The target is a ThiS family protein from Flavobacteriales.

Target sequence: MEISYFGEIAEKTNKTSENLQEISDVNSLITFLKITYHLNESDFQIAVNHSIIEISEEKNLEEIDEIAVLSAFAGG

Starting nanobody, numbered sequentially along its chain: QVQLQESGGGLVQPGGSLRLSCAASGSISSIDYMGWYRQAPGKQREPVAISLTESFMVYAEPVKGRFTISRDNAQNKVYLQMNSLKPEDTAVYYCWLRLPPTYTESWGQGTQVTVSS

In silico complex, binder last:
Amino acid sequence: MEISYFGEIAEKTNKTSENLQEISDVNSLITFLKITYHLNESDFQIAVNHSIIEISEEKNLEEIDEIAVLSAFAGG
Amino acid sequence: QVQLQESGGGLVQPGGSLRLSCAASGSISSIDYMGWYRQAPGKQREPVAISLTESFMVYAEPVKGRFTISRDNAQNKVYLQMNSLKPEDTAVYYCWLRLPPTYTESWGQGTQVTVSS
Repeated sequence: MEISYFGEIAEKTNKTSENLQEISDVNSLITFLKITYHLNESDFQIAVNHSIIEISEEKNLEEIDEIAVLSAFAGG
Repeated sequence: QVQLQESGGGLVQPGGSLRLSCAASGSISSIDYMGWYRQAPGKQREPVAISLTESFMVYAEPVKGRFTISRDNAQNKVYLQMNSLKPEDTAVYYCWLRLPPTYTESWGQGTQVTVSS
């Protein structure tokens, strides 16, 4: 599946996108980002098909899903 | 410095619609993200709709399908069309943007949206 990186996340990964074959759910994607790019969960958010998802939501990912990783929005 | 000014808030009945506008002024050489946050009484400020590029938008789940963000880069404006409004949408709505390379955030003063019968 293709993962798109936006804004500061694109700088931190040094990529605008990446193709990942073995990621099948949101939690696996989060783990990959934390290990590979040394990101904290507080640094990013994930959108699936243009919907910002909750970090606690269990969600399977399909090859056709549009996945975006973006900077965490300000919460304070 | 960038200044943001919201408009278009008000009182509306459930099921109604409003269109919020935000004008950005000041020195804008590029814009990372533009969008809308809201804060309901007693709650933390939360994202509503964010334009990541001119053609790629993301939404909070409770508003997806009802709210539409749009962006006019030529005029440095962002809009929020809010349809099928619910009492739960009652909040102060803030325009927001983020500028590279420091990724500094700028906020408007907010506009009140009240959905009440």

All structures and outcomes here are computed predictions, and none has been tested by experiment.

## Variant 1: Tyr59Leu

Tyr59Leu, in the nanobody's CDR2, is predicted to impair binding. Tyr59 forms backbone-to-backbone hydrogen bonds with target His50 and Ile52, whereas the variant cannot be placed reliably on the target. Leucine has the same backbone groups, so these bonds alone do not explain the loss. The starting design remains the template, the best design so far, on which the next swap is made.

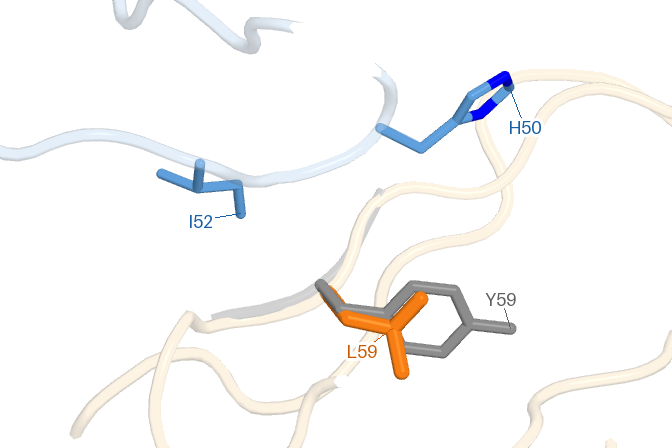
Tyr59Leu beside target His50 and Ile52, with the old side chain gray, the new one orange and target residues blue. Throughout, dashed lines are the polar contacts of just the one model drawn; the text counts only contacts that most of the models share.

## Variant 2: Thr53Ala

With Thr53Ala in CDR2, computed binding goes down. Thr53 rests against target Phe6, and with alanine no dependable binding arrangement emerges. A lone methyl group may be too small to maintain contact with the ring. Thr53 stays.

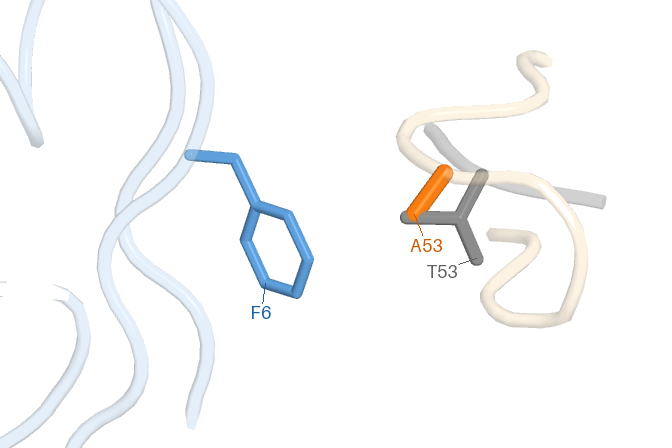
Thr53Ala next to target Phe6.

## Variant 3: Glu105Pro

Glu105Pro, in CDR3, is predicted to improve binding and becomes the template. Glu105 touches target Ala74 and hydrogen-bonds to its backbone, while proline makes no persistent target contact. The contacts do not explain the gain, though proline's ring may restrain the loop in a useful shape.

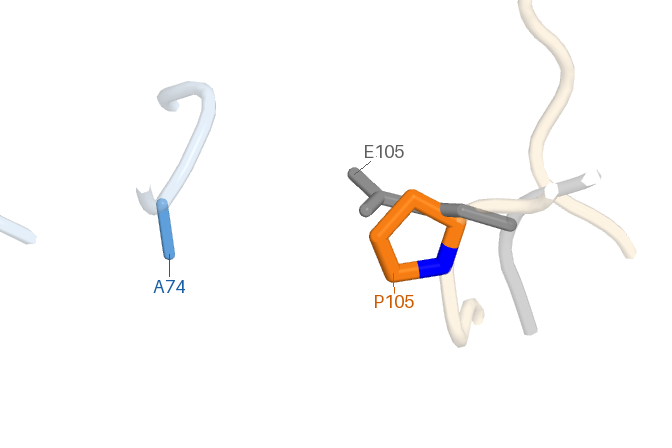
Glu105Pro near target Ala74.

## Variant 4: Leu52Met

The CDR2 swap Leu52Met ranks lower and is dropped. Leu52 lies against target Phe6 and Leu70, but the methionine variant has no trustworthy pose. Both side chains are hydrophobic, which suggests that this patch prefers a compact, branched shape to a long, flexible one.

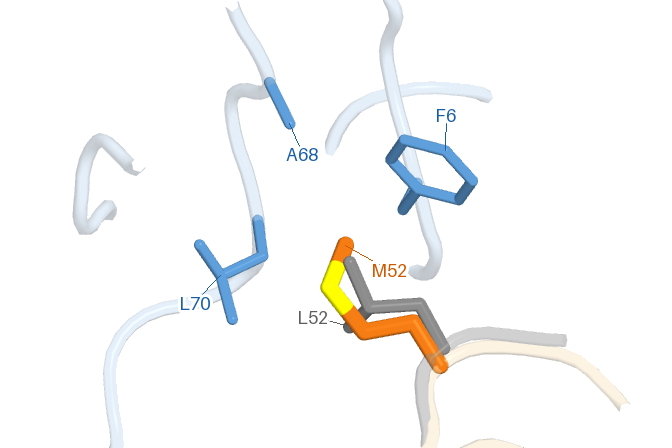
Leu52Met with target Phe6, Ala68 and Leu70.

## Variant 5: Thr53Tyr

Thr53Tyr, in CDR2, is predicted to destabilize the complex. Tyrosine keeps the contact with target Phe6 and adds a hydrogen bond to the target's Gly7 backbone, while binder Lys64 gains one to target Ser51. These additions leave the decline unexplained, although accommodating a large ring may carry a cost. The template keeps threonine.

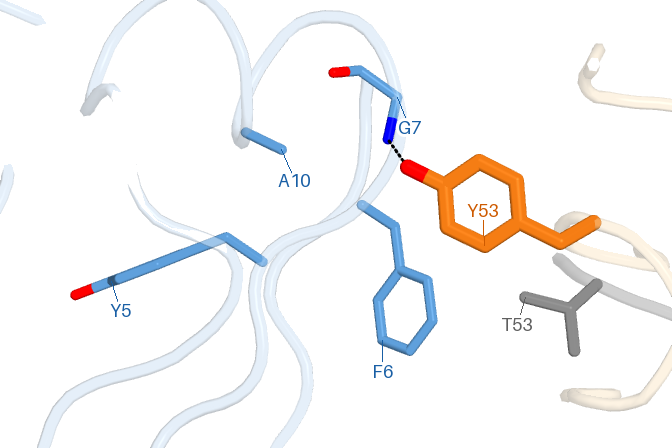
Thr53Tyr with target Tyr5, Phe6, Gly7 and Ala10.

## Variant 6: Phe56Tyr and Trp96Tyr

Combining Phe56Tyr in CDR2 with Trp96Tyr in CDR3 gives a variant predicted to bind more tightly. At position 56, the ring still meets target Phe6 and His50 but no longer Ala68. At position 96, a glancing contact with target Phe73 gives way to an equally faint one with Ala72. Both swaps enter the template, and neither can be credited alone.

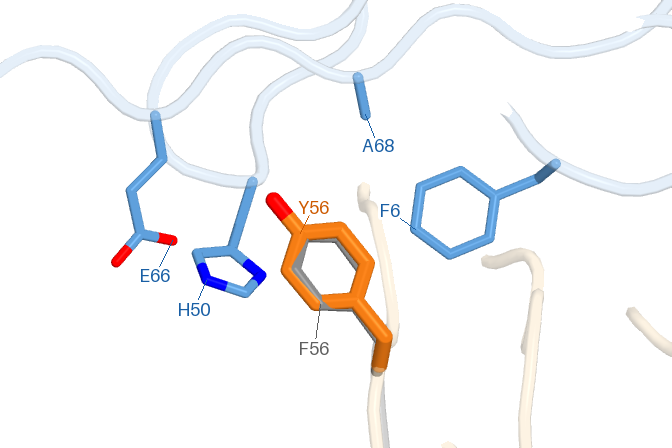
Phe56Tyr among target Phe6, His50, Glu66 and Ala68.

## Variant 7: Pro101Arg

Pro101Arg, in CDR3, leaves computed binding about the same. Proline has no lasting target contact, while arginine hydrogen-bonds to target Glu11 through its backbone. Binder Lys64 and Tyr96 also gain contacts.

However, binder Tyr103 loses its hold on target Glu11, binder Arg98 loses its hydrogen bond to target Ala72, and binder Asp32 sits near the like-charged Glu11. The gains and losses may cancel, and the swap is not kept.

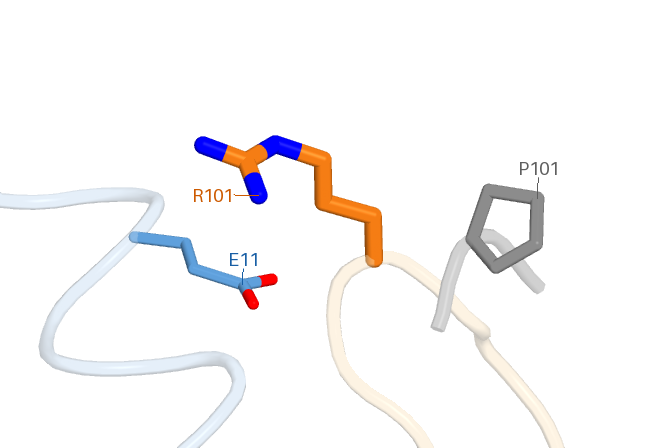
Pro101Arg beside target Glu11.

## Variant 8: Tyr56Leu

With Tyr56Leu in CDR2, the nanobody is predicted to bind far more weakly. Leucine still reaches target Phe6 but not His50. Binder Tyr33 also loses its contacts with target Phe6 and Leu70. A flat ring at position 56 probably spans Phe6 and His50 in a way leucine cannot, and may steady the surrounding interface. Tyr56 stays.

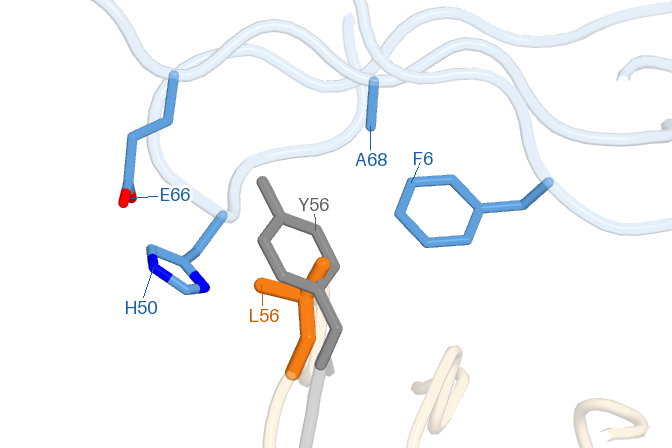
Tyr56Leu among target Phe6, His50, Glu66 and Ala68.

## Variant 9: Tyr103Phe

The CDR3 swap Tyr103Phe ranks about level with the template. Tyrosine lies along target Glu8 and Glu11 and hydrogen-bonds to Glu11. Phenylalanine gives up that bond but touches both glutamates and target Gly7, so the hydroxyl appears dispensable. The template is unchanged.

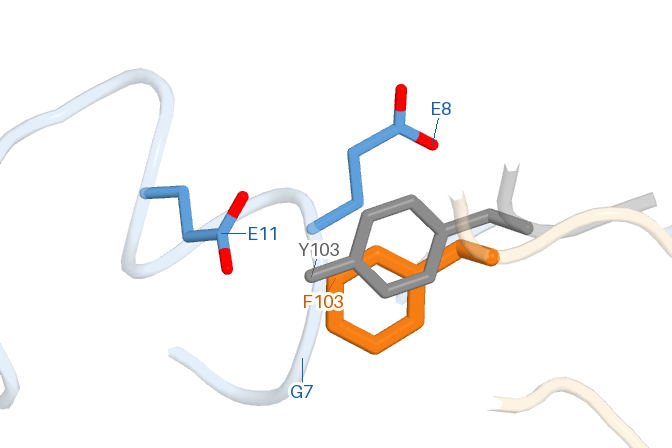
Tyr103Phe with target Gly7, Glu8 and Glu11.

## Variant 10: Leu52Phe and Tyr56Trp

Together, Leu52Phe and Tyr56Trp in CDR2 are predicted to impair binding severely. In the template both positions touch target Phe6, with Leu52 also on target Leu70 and Tyr56 on target His50. The variant finds no reliable placement. Two larger side chains may crowd the same patch, though either could be responsible. Both are discarded.

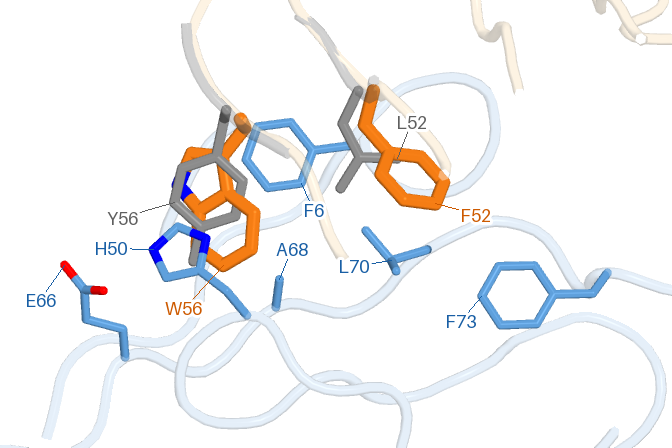
Leu52Phe and Tyr56Trp with target Phe6, His50, Glu66, Ala68, Leu70 and Phe73.

## Variant 11: Arg98Thr

Computed binding goes up with Arg98Thr in CDR3. Arginine touches target Ser71 and hydrogen-bonds to the Ala72 backbone, whereas threonine sits against target Phe73. Binder Tyr96 and Pro105 now meet that ring too, and binder Arg45 reaches target Gly75. Removing a long, charged side chain may let CDR3 close around Phe73. The swap is carried forward.

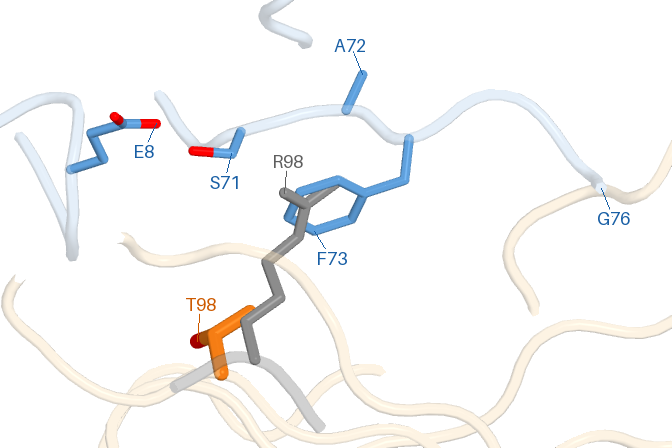
Arg98Thr with target Glu8, Ser71, Ala72, Phe73 and Gly76.

## Variant 12: Tyr96Leu

Tyr96Leu, in CDR3, makes little difference to predicted binding. Either side chain contacts target Phe73, and in the variant binder Trp107 does as well. A nonpolar surface seems sufficient here, aromatic or not. The template retains Tyr96.

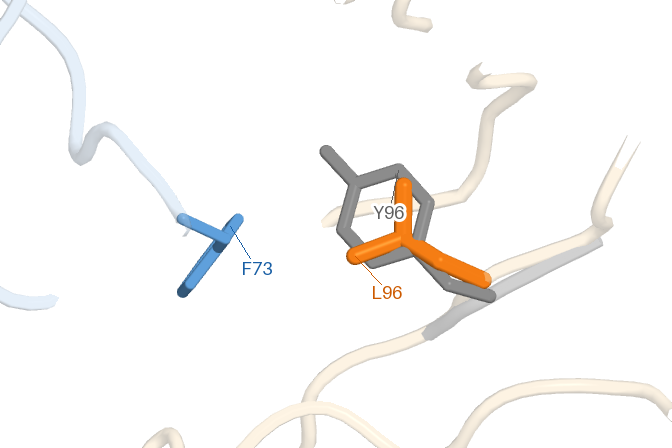
Tyr96Leu against target Phe73.

## Variant 13: Tyr33Ala

Tyr33Ala, in CDR1, is predicted to stabilize the complex and joins the template. Tyr33 hydrogen-bonds to the backbone of target Phe6 and Ser71 and touches both, along with Gly7 and Leu70. Alanine maintains none of this. Meanwhile, binder Trp107 gains contact with target Phe73, and binder Gln44 replaces Arg45 against target Gly75.

The contacts do not fully explain the gain. The bulky ring may have hindered a better fit elsewhere, so even a well-connected residue is worth testing.

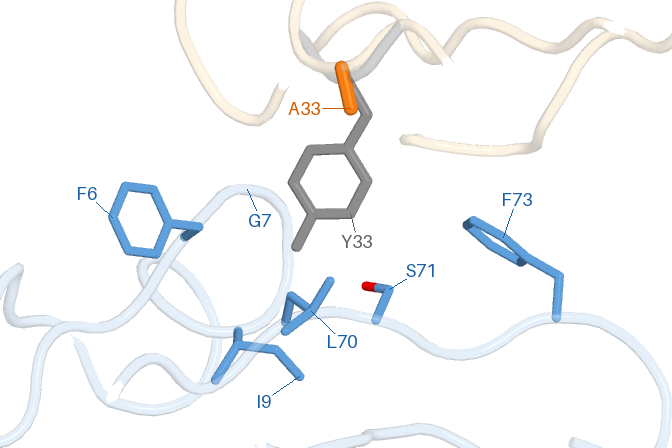
Tyr33Ala with target Phe6, Gly7, Ile9, Leu70, Ser71 and Phe73.

## Variant 14: Leu52Ile

Computed binding holds roughly steady with Leu52Ile in CDR2. Isoleucine preserves the contacts with target Phe6 and Leu70, while binder Ile50 gains one with Leu70 and binder Tyr56 one with target Glu66. Set beside the methionine result, this supports a preference for a branched aliphatic side chain. Leu52 remains.

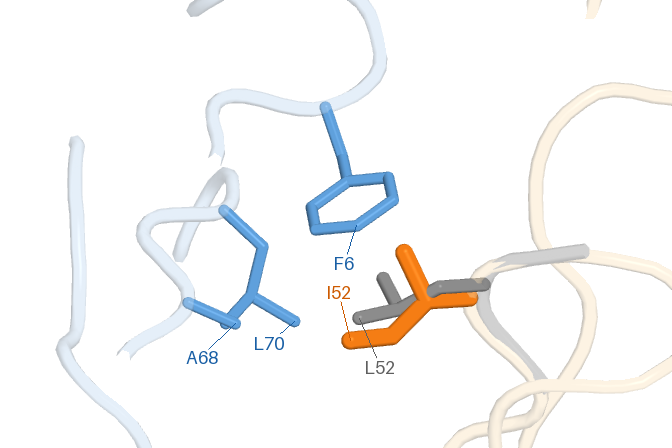
Leu52Ile with target Phe6, Ala68 and Leu70.

## Variant 15: Val58Trp

Val58Trp, in CDR2, ranks far lower. Valine nestles against target Ala47, His50 and Ile52, whereas tryptophan touches Ile52 and Phe73, and the nanobody shifts on the target. Binder Tyr37 loses target Phe73 and binder Gln44 loses target Gly75, although Tyr37 and binder Pro47 find new contacts nearby. The indole is probably too large for valine's niche, and the swap is dropped.

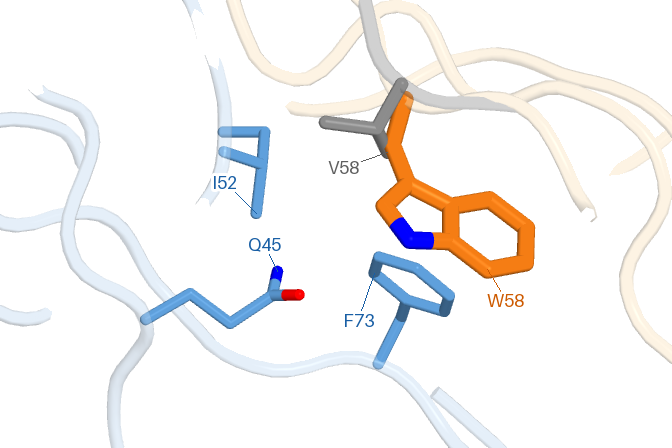
Val58Trp with target Gln45, Ile52 and Phe73, the old binder superimposed on the new pose.

## Variant 16: Tyr103Pro

The CDR3 variant Tyr103Pro is predicted to bind more weakly. Tyrosine covers target Gly7, Glu8 and Glu11 and hydrogen-bonds to Glu11, while proline makes no stable contact. Binder Gln44 also loses target Gly75. Since phenylalanine is tolerated, losing the aromatic ring is a likely cause, though proline may also distort the loop. Tyr103 stays.

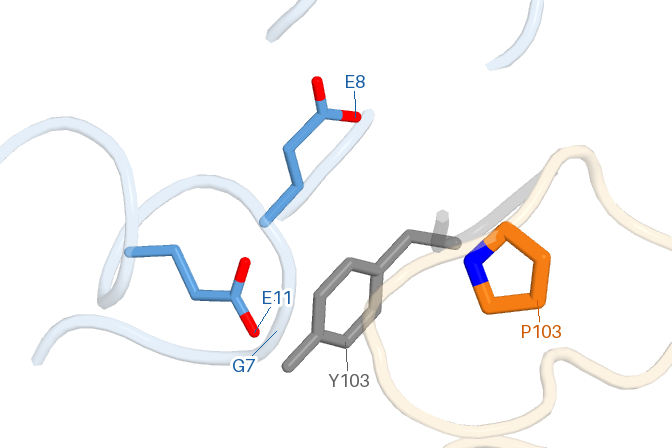
Tyr103Pro with target Gly7, Glu8 and Glu11.

## The final design

The best design is variant 13, which carries Tyr33Ala, Phe56Tyr, Trp96Tyr, Arg98Thr and Glu105Pro. It ranks far higher than the starting nanobody, and its interface is predicted with confidence.

Final sequence: QVQLQESGGGLVQPGGSLRLSCAASGSISSIDAMGWYRQAPGKQREPVAISLTESYMVYAEPVKGRFTISRDNAQNKVYLQMNSLKPEDTAVYYCYLTLPPTYTPSWGQGTQVTVSS

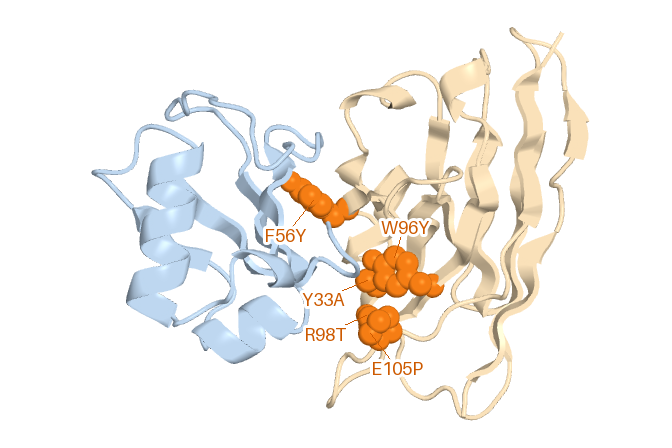
The final complex, with the target pale blue, the binder pale orange and side chains that differ from the start as orange spheres.

## What this target wants from a binder

The predictions favor a CDR2 whose backbone, at Met57 and Tyr59, hydrogen-bonds to the target's His50 to Ile52 stretch, with a compact hydrophobic residue such as valine at 58. Around target Phe6, they favor leucine or isoleucine at binder position 52, threonine at 53 and a ring such as tyrosine at 56 that also reaches target His50.

Target Phe73 is the other main anchor, surrounded by binder Tyr37, Tyr96, Thr98, Pro105 and Trp107. Short, uncharged threonine is preferred to arginine at 98, and either tyrosine or leucine serves at 96. Elsewhere on the binder, an aromatic ring at 103 suits target Gly7, Glu8 and Glu11, and alanine is preferred to tyrosine at 33.

The predictions disfavor tryptophan at 58, leucine at 56 and enlarging 52 and 56 together most strongly. They also argue against methionine at 52, alanine or tyrosine at 53, leucine at 59 and proline at 103. Overall, they appear to reward a good fit around the target's two phenylalanines more than additional hydrogen bonds.